The target was ThiS, a small sulfur carrier protein from Shewanella. The site addressed by the antibody Fv combined a largely hydrophobic patch of strands with neighbouring loops and a polar stretch of helix. Nothing was measured: all structures and outcomes came from computational prediction.

Target sequence: MIQITINQQLENINTNVVLTELLDNKGISHNSVALVVNQRIIPRSQWHEYVCQPNDNIEFFSAVAGG

Starting Fv: VH: EVKLQESGGGLVQPGGSLKLSCATSGFTFSYYWMYWVRQTPEKRLEWVAYIDDDGSSKYYPDTVKGRFTISRDNAKNTLYLQMSRLKSEDTAMYYCARLGIGLALDYWGQGTTVTVSS VL: DIVLTQSPSSLSASLGDTITITCHASQNINTRLSWYQQKPGNIPKLLIYKASTLETGVPSRFSGSGSGTGFTLTISSLQPEDIATYYCQQSESGPLTFGGGTKLEIK

Modelled complex:
Amino acid sequence: MIQITINQQLENINTNVVLTELLDNKGISHNSVALVVNQRIIPRSQWHEYVCQPNDNIEFFSAVAGG
Amino acid sequence: EVKLQESGGGLVQPGGSLKLSCATSGFTFSYYWMYWVRQTPEKRLEWVAYIDDDGSSKYYPDTVKGRFTISRDNAKNTLYLQMSRLKSEDTAMYYCARLGIGLALDYWGQGTTVTVSS
Amino acid sequence: DIVLTQSPSSLSASLGDTITITCHASQNINTRLSWYQQKPGNIPKLLIYKASTLETGVPSRFSGSGSGTGFTLTISSLQPEDIATYYCQQSESGPLTFGGGTKLEIK
């Protein structure tokens, strides 16, 4: 387990989780968000290779509201 | 030095069409979601379209859906807005803008004016 | 869509004053609120993002606060160059929406 921040909320996740898996686990469509990790834009083409690190600060903008 | 420059605005009659372009430089264009935002004569700011980083998802408010099409050419670092069936309510200054690291529009172009009148 | 309501719609103040502008969101937007300055004849410029983080190059007399549904932009020690219209904007969820603007004049 590692600790990260997602949209200003602390979460514990397994080690070796890539951004695509993180979004899948949260039920978020990959084409509906923009992602910023540690104040850097990570384009969707790189999400499958970015492994979440301890203390990563992840923020996203969702193109659609829930419901 | 991030730069955004719109072009293609002008005077058109109701029902007409225009295609706006936004030439970009100074950043990796293909990394960023991009927006078209317009400012009405009353100075209200309204979003009119946005597009994800590879162009696969496009979003519009009901007021322009079916009439406007946003697109991008990542090889040319250019954002587009195709406008058709223009109405007087579409009269505005049209800006392109980049969705930046703060999830805010951190860079805006100089704008291009669209005037729709009979 | 998330509606942002700014108040006041306009205000007039003197050089050196401290003024506040408010932005109310129709639902919880956490801290995903940005402020823009548009000086007369110019394009909008990002001042503040994430409710309180100043964009690079913005003078420290500008500050932002708030979370949830209520947000405030504060400008202290007003200068002549602060004549502008100020807009709030949310990025919590699509679509991005803007407040109606606050026009600031200096007497």
């Amino acid at each position: 387990m590692i600790q990260i921040t997602i949209n200003q909320q602390l979460e514990n996740i397994n080690t070796n989780v890539v951004l695509t898996e993180l979004l899948d686990n949260k039920g978020i469509s990959h084409n509906s968000v923009a992602l910023v990790v540690n104040q850097r834009i990570i384009p969707r083409s790189q999400w499958h290779e970015y492994v979440c690190q301890p203390n990563d600060n992840i923020e996203f903008f969702s193109a659609v509201a829930g419901g | 030095e991030v730069k955004l420059q719109e072009s293609g605005g002008g005077l058109v009659q109701p029902g007409g069409s225009l295609k706006l372009s936004c030439a970009t430089s100074g950043f990796t264009f293909s990394y960023y979601w991009m927006y078209w935002v317009r400012q009405t004569p009353e100075k209200r700011l309204e979003w009119v379209a946005y597009i994800d980083d590879d162009g696969s998802s496009k979003y519009y408010p009901d007021t322009v859906k079916g009439r406007f099409t946003i697109s991008r050419d990542n090889a040319k670092n250019t954002l587009y807005l195709q406008m058709s069936r223009l109405k007087s309510e579409d009269t505005a200054m049209y800006y392109c803008a980049r969705l930046g690291i703060g999830l805010a529009l951190d860079y805006w172009g100089q704008g291009t004016t669209v005037t729709v009148s009979s | 869509d998330i509606v942002l309501t700014q108040s006041p719609s306009s205000l007039s103040a003197s050089l050196g004053d401290t003024i506040t502008i408010t932005c109310h969101a129709s639902q919880n937007i956490n801290t995903r609120l940005s402020w823009y300055q548009q000086k007369p004849g110019n394009i909008p410029k990002l001042l503040i993002y994430k409710a309180s983080t100043l964009e690079t190059g913005v003078p420290s007399r500008f500050s932002g606060s708030g979370s949830g549904t209520g947000f405030t932009l504060t400008i202290s020690s007003l200068q002549p160059e602060d004549i502008a219209t100020y807009y709030c904007q949310q990025s919590e969820s699509g679509p991005l929406t803007f407040g109606g603007g606050t026009k600031l004049e200096i007497k």

Numbering is sequential along each chain. Binder residues are marked VH or VL, and unmarked residues belong to ThiS. Each step was compared with the incumbent, the best design up to that point.

The first step changed VL serine 91 to asparagine in CDR-L3, where the serine rested against Phe61. Predicted binding was essentially unchanged, and the starting design stayed. The asparagine only grazed the ring, suggesting that this contact contributed little.

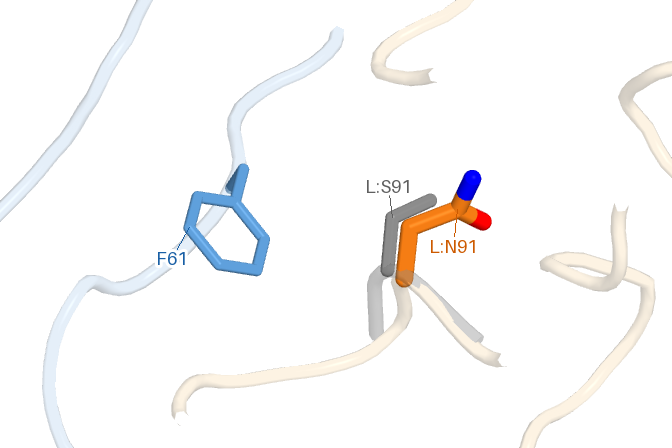
VL serine 91 to asparagine beside Phe61, with the old side chain gray, the new one orange and target residues blue. Throughout, dashed lines are the polar contacts of just the one model drawn; the text goes by what most predictions agree on, which may be fewer bonds.

In CDR-H2, VH aspartate 53 to serine replaced a residue hydrogen-bonded to the backbone of Arg44. This was predicted to diminish binding. No reliable pose emerged, but serine may have lacked the reach or charge that suited the surroundings of this arginine.

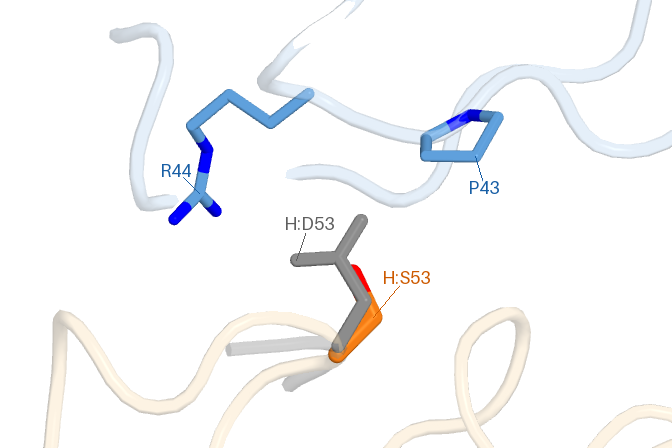
VH serine in place of aspartate 53, with Pro43 and Arg44.

Next door, VH aspartate 54 to phenylalanine replaced a salt-bridge partner of Arg44. Binding was predicted to stay about level, and the substitution was not kept. The ring lay against Arg44 and Ser45, so either packing compensated or the salt bridge had mattered little.

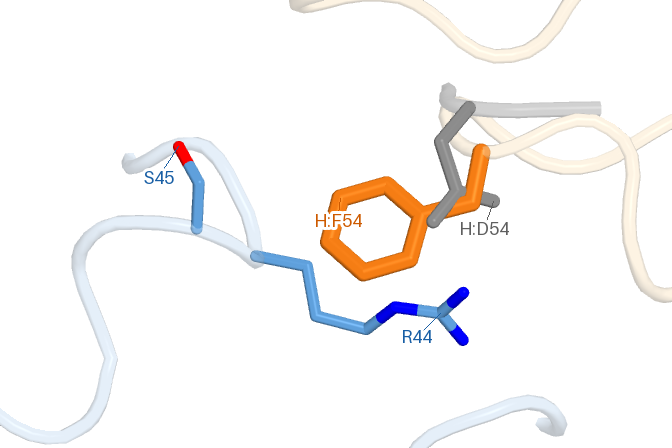
VH aspartate 54 to phenylalanine, with Arg44 and Ser45.

VL glycine 94 to arginine added a long side chain where CDR-L3 shared a backbone hydrogen bond with Ser62. Predicted binding diminished sharply, and the Fv could not be placed with confidence. Such a close approach of two backbones probably left little room for arginine.

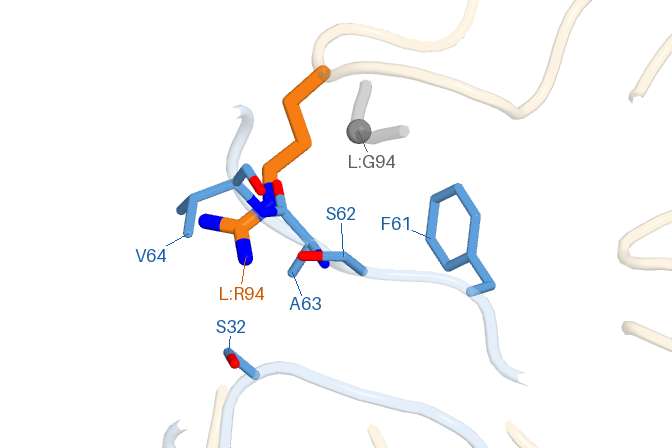
VL glycine 94 to arginine, overlaid on the earlier pose near Ser62, Ala63 and Val64.

The fifth step combined VH tyrosine 31 to phenylalanine, VH tryptophan 33 to methionine and VH leucine 99 to isoleucine. The tyrosine had touched Pro43 and hydrogen-bonded to Gln46, the tryptophan had covered Ser32, Val33, Ala34 and Ala63, and the leucine had brushed Ala34, Ile41 and Phe61. Together they were predicted to diminish binding. The pose was uncertain, and although losing the hydroxyl or the broad indole could have mattered, neither was isolated.

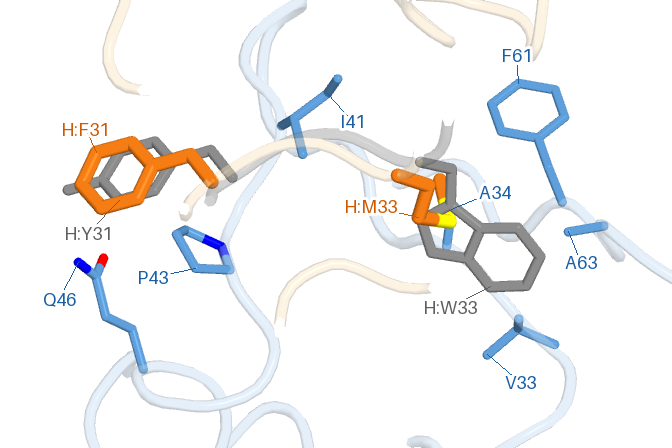
VH tryptophan 33 to methionine and VH tyrosine 31 to phenylalanine, with Ala34, Pro43, Gln46 and Ala63.

VH leucine 99 to valine then shortened that same CDR-H3 residue, with its light contacts to Ala34, Ile41 and Phe61. It was predicted to diminish binding greatly, leaving no dependable pose. Those slight contacts hardly explained the loss; a β-branched side chain may have disturbed the loop's shape.

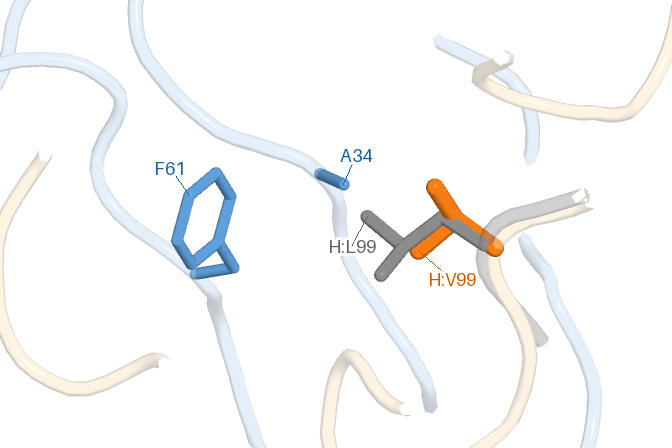
VH leucine 99 to valine, overlaid on the earlier pose with Ala34 and Phe61.

In CDR-L1, VL arginine 32 to leucine replaced a donor of hydrogen bonds to Asn7 and the backbone of Phe60. Diminished binding was predicted. The arrangement of the complex was unresolved, but leucine's side chain cannot form such bonds, which was a plausible cause.

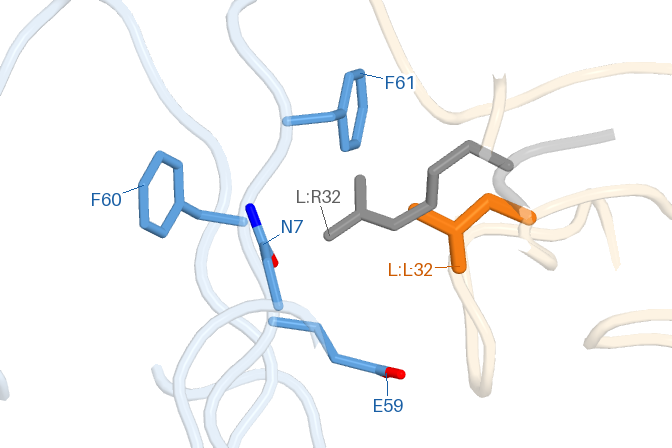
VL arginine 32 to leucine, with Asn7, Glu59, Phe60 and Phe61.

VH leucine 103 to methionine altered a CDR-H3 residue lying against Phe61. The substitution was predicted to boost binding and gave a new incumbent. Methionine reached Ala34 as well as Phe61, while VH Trp33 lost contact with Ser32. The longer, unbranched side chain probably followed the hydrophobic strand surface more closely.

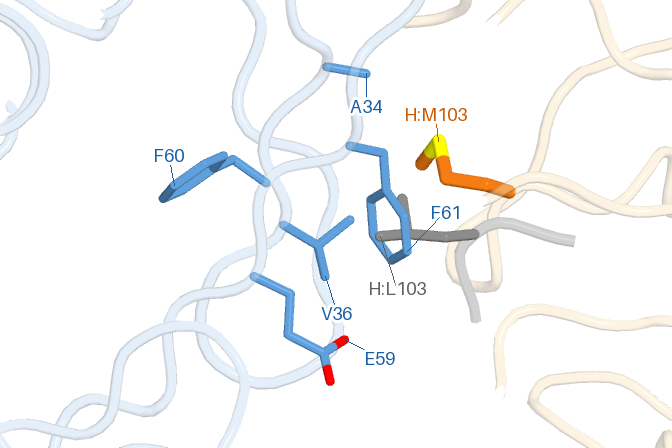
VH leucine 103 to methionine, with Ala34, Val36 and Phe61.

VH aspartate 53 to glutamate revisited the hydrogen bond to the Arg44 backbone. A boost in binding was predicted, and glutamate was carried forward. The same bond remained, so the contacts did not explain the gain. Taken with the serine result, it suggested that a carboxylate suited this position and that extra length eased its geometry.

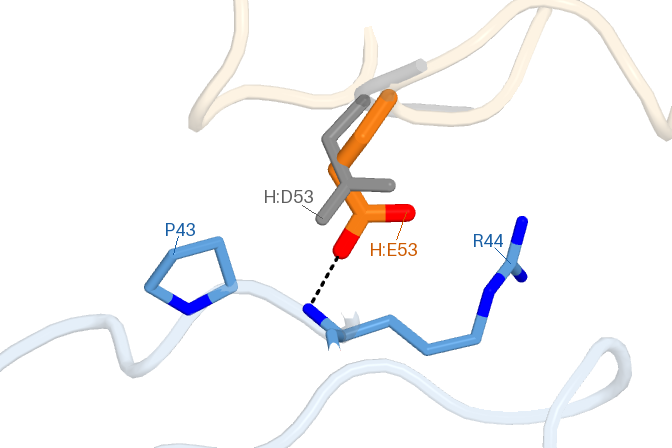
VH aspartate 53 to glutamate, with Pro43 and Arg44.

VH serine 57 to tryptophan enlarged a CDR-H2 residue that by then only skimmed Asn31. This was predicted to diminish binding. The indole leaned on Asn31 and VH Met103 gained Val36, but VH Ser56 lost its hydrogen bond to Arg44. In this pose, the added packing apparently did not repay the disturbance.

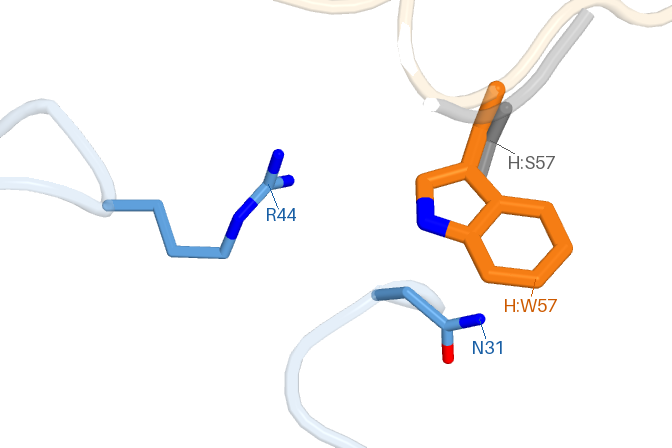
VH serine 57 to tryptophan, with Asn31 and Arg44.

The eleventh step joined VH tryptophan 33 to phenylalanine, VH methionine 103 to leucine and VL proline 95 to isoleucine. The tryptophan had contacted Ala34 and Ala63, the methionine Ala34 and Phe61, and the proline nothing consistently. The set was predicted to diminish binding severely. No trustworthy pose resulted; reversing the earlier methionine gain may have contributed, but its share was unknown.

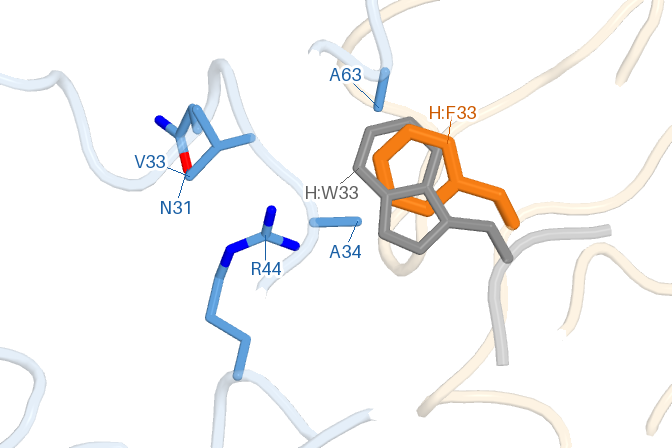
VH tryptophan 33 to phenylalanine, with Val33, Ala34, Arg44 and Ala63.

VH tryptophan 33 to phenylalanine was next combined with VH serine 57 to tryptophan and VL glutamate 55 to glutamine. The original tryptophan lay on Ala34 and Ala63, the serine grazed Asn31, and the CDR-L2 glutamate had no stable target contact. Predicted binding diminished. Phenylalanine met Ser32 and Ala34, the new tryptophan met Asn31, and glutamine remained unengaged. Since VH Trp57 alone had also brought a loss, the other two could not be judged.

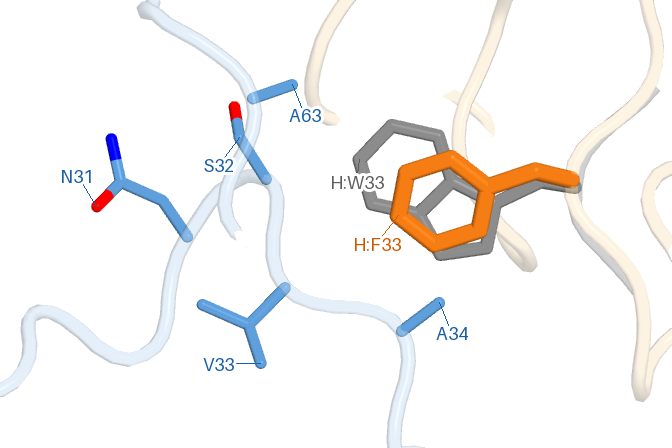
VH tryptophan 33 to phenylalanine, with Ser32, Ala34 and Ala63.

VL proline 95 to isoleucine was then made alone, at a CDR-L3 position without lasting target contact. It was predicted to diminish binding steeply, and the pose became uncertain. With no direct contact to lose, the cause may have been that proline's rigid ring had helped position VL Gly94 against the target.

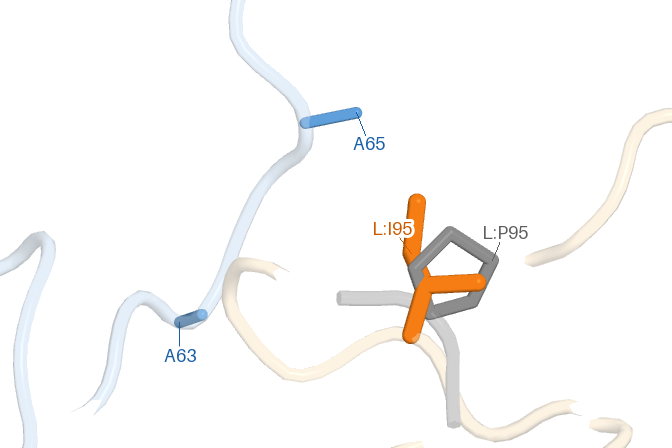
VL proline 95 to isoleucine, overlaid on the earlier pose with Ala63 and Ala65.

The fourteenth step combined VH tyrosine 31 to aspartate, VH serine 57 to tryptophan and VL proline 95 to isoleucine. The tyrosine had engaged Pro43 and Gln46, the serine had scarcely reached Asn31, and the proline had no steady partner. The combination was predicted to boost binding, and all three entered the incumbent.

The Fv shifted on the target. VH Asp31 kept the Pro43 contact and the Gln46 hydrogen bond. VH Trp57 now hydrogen-bonded to the Asn31 backbone and spread over Ser32, Val33, Ala34, Ser62 and Ala63, while VL Ile95 met Val64. VH Trp33 exchanged Ala63 for Ile41 and Phe61, and VH Gly102 gained a backbone hydrogen bond with Gln39. VH Tyr32 lost Ile41, and VH Asp54 its salt bridge to Arg44. Two individually unfavourable substitutions thus seemed to find complementary surfaces in the new pose, although none of the three could be credited alone.

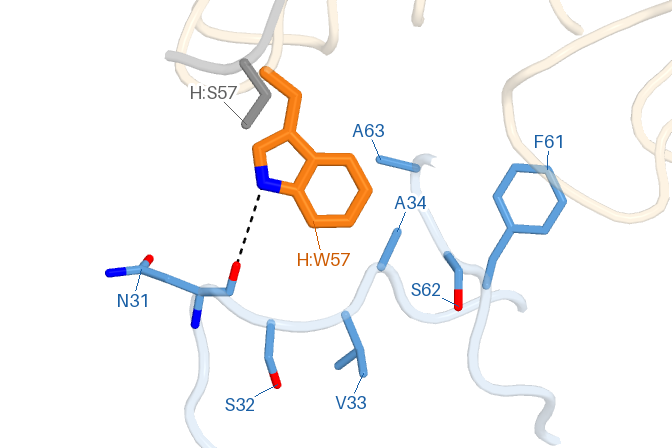
VH serine 57 to tryptophan, with the old binder overlaid on the new pose near Asn31 to Ala34 and Phe61 to Ala63.

VH lysine 58 to isoleucine changed a CDR-H2 residue with no persistent target contact. It was predicted to boost binding and was retained. Isoleucine made no steady contact either, so any benefit was presumably indirect, perhaps through support of the backbone beside VH Trp57.

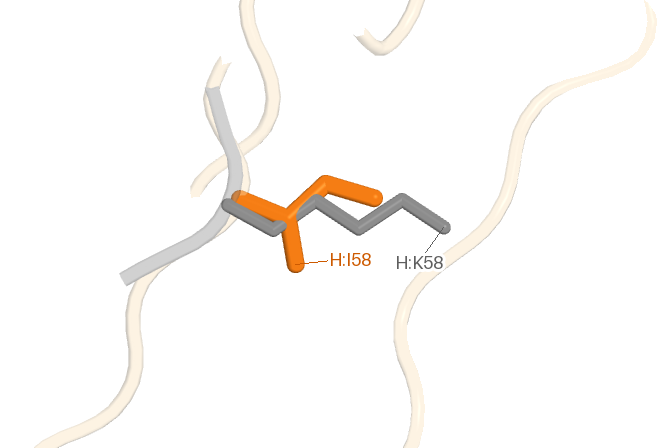
VH lysine 58 to isoleucine, with no target residue near enough to draw.

VH tryptophan 57 to phenylalanine came with VH glycine 100 to aspartate and VL serine 93 to threonine. The tryptophan had bridged the Asn31 and Ser62 loops, the glycine had brushed Gln39, and the serine had touched Val64 and Ala65, hydrogen-bonding to the latter's backbone. Greatly diminished binding was predicted, without a reliable pose. Phenylalanine lacks the indole's breadth and hydrogen-bond donor, but crowding at either other position was also possible.

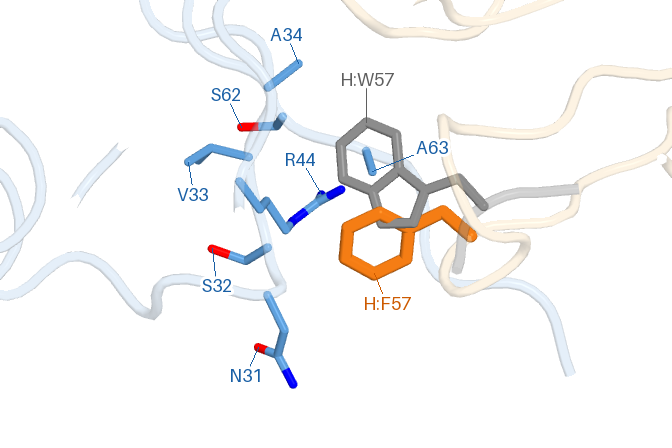
VH tryptophan 57 to phenylalanine, with Asn31 to Ala34, Ser62 and Ala63.

Another step combined VH tryptophan 33 to phenylalanine, VL lysine 50 to arginine and VL serine 93 to glycine. The tryptophan had rested on Ala34, Ile41 and Phe61, the lysine on Gln39, and the serine on Val64 and Ala65. These were predicted to diminish binding heavily. No convincing pose remained; a smaller aromatic face or a looser CDR-L3 might have contributed, but the effects were inseparable.

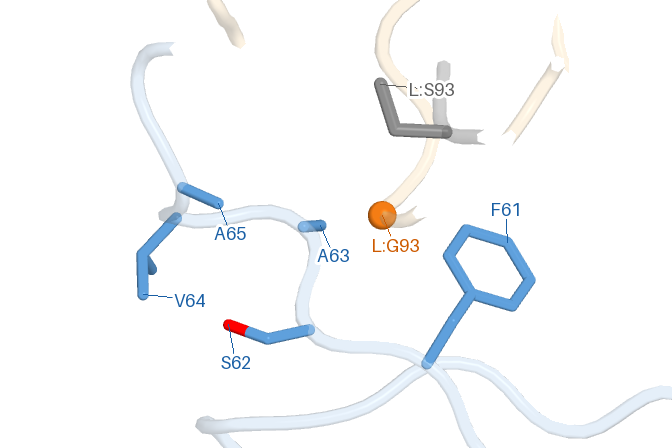
VL serine 93 to glycine, with Phe61 through Ala65.

The best design was the incumbent from the fifteenth step, carrying VH Asp31, VH Glu53, VH Trp57, VH Ile58, VH Met103 and VL Ile95. Together these were predicted to boost binding greatly over the start, with a confidently modelled interface.

Final Fv: VH: EVKLQESGGGLVQPGGSLKLSCATSGFTFSDYWMYWVRQTPEKRLEWVAYIDEDGSWIYYPDTVKGRFTISRDNAKNTLYLQMSRLKSEDTAMYYCARLGIGMALDYWGQGTTVTVSS VL: DIVLTQSPSSLSASLGDTITITCHASQNINTRLSWYQQKPGNIPKLLIYKASTLETGVPSRFSGSGSGTGFTLTISSLQPEDIATYYCQQSESGILTFGGGTKLEIK

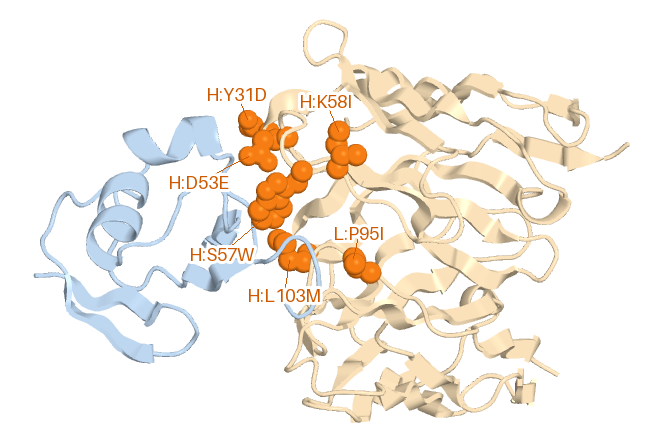
The final complex, with ThiS pale blue, the Fv pale orange and side chains differing from the start as orange spheres.

Overall, the predictions favoured a hydrophobic centre, with flexible VH Met103 and broad VH Trp33 covering Ala34, Val36, Ile41 and Phe61 between them. Along the helix they favoured acidic residues: VH Asp52 paired with Arg44, VH Glu53 bonded to its backbone, and VH Asp31 met Gln46, whereas the VH Asp54 salt bridge was dispensable. VL Arg32 supplied a complementary charge for Glu59. The target's loops were held through backbone hydrogen bonds by VH Tyr50, VH Gly102, VL Ser93 and VL Gly94, and through packing by VH Trp57 and VL Ile95, two residues favoured only when introduced together with VH Asp31. Beside that tryptophan, isoleucine was preferred to lysine at VH 58.

The predictions argued against bulk at VL Gly94, shortening VH Leu99, removing the carboxylate at VH 53 and making VL Arg32 aliphatic. Every design lacking VH Trp33 also fared worse, though always with other substitutions present. Sparse contact did not make a position safe to change, and a side chain's value appeared to depend on its partners and the resulting pose.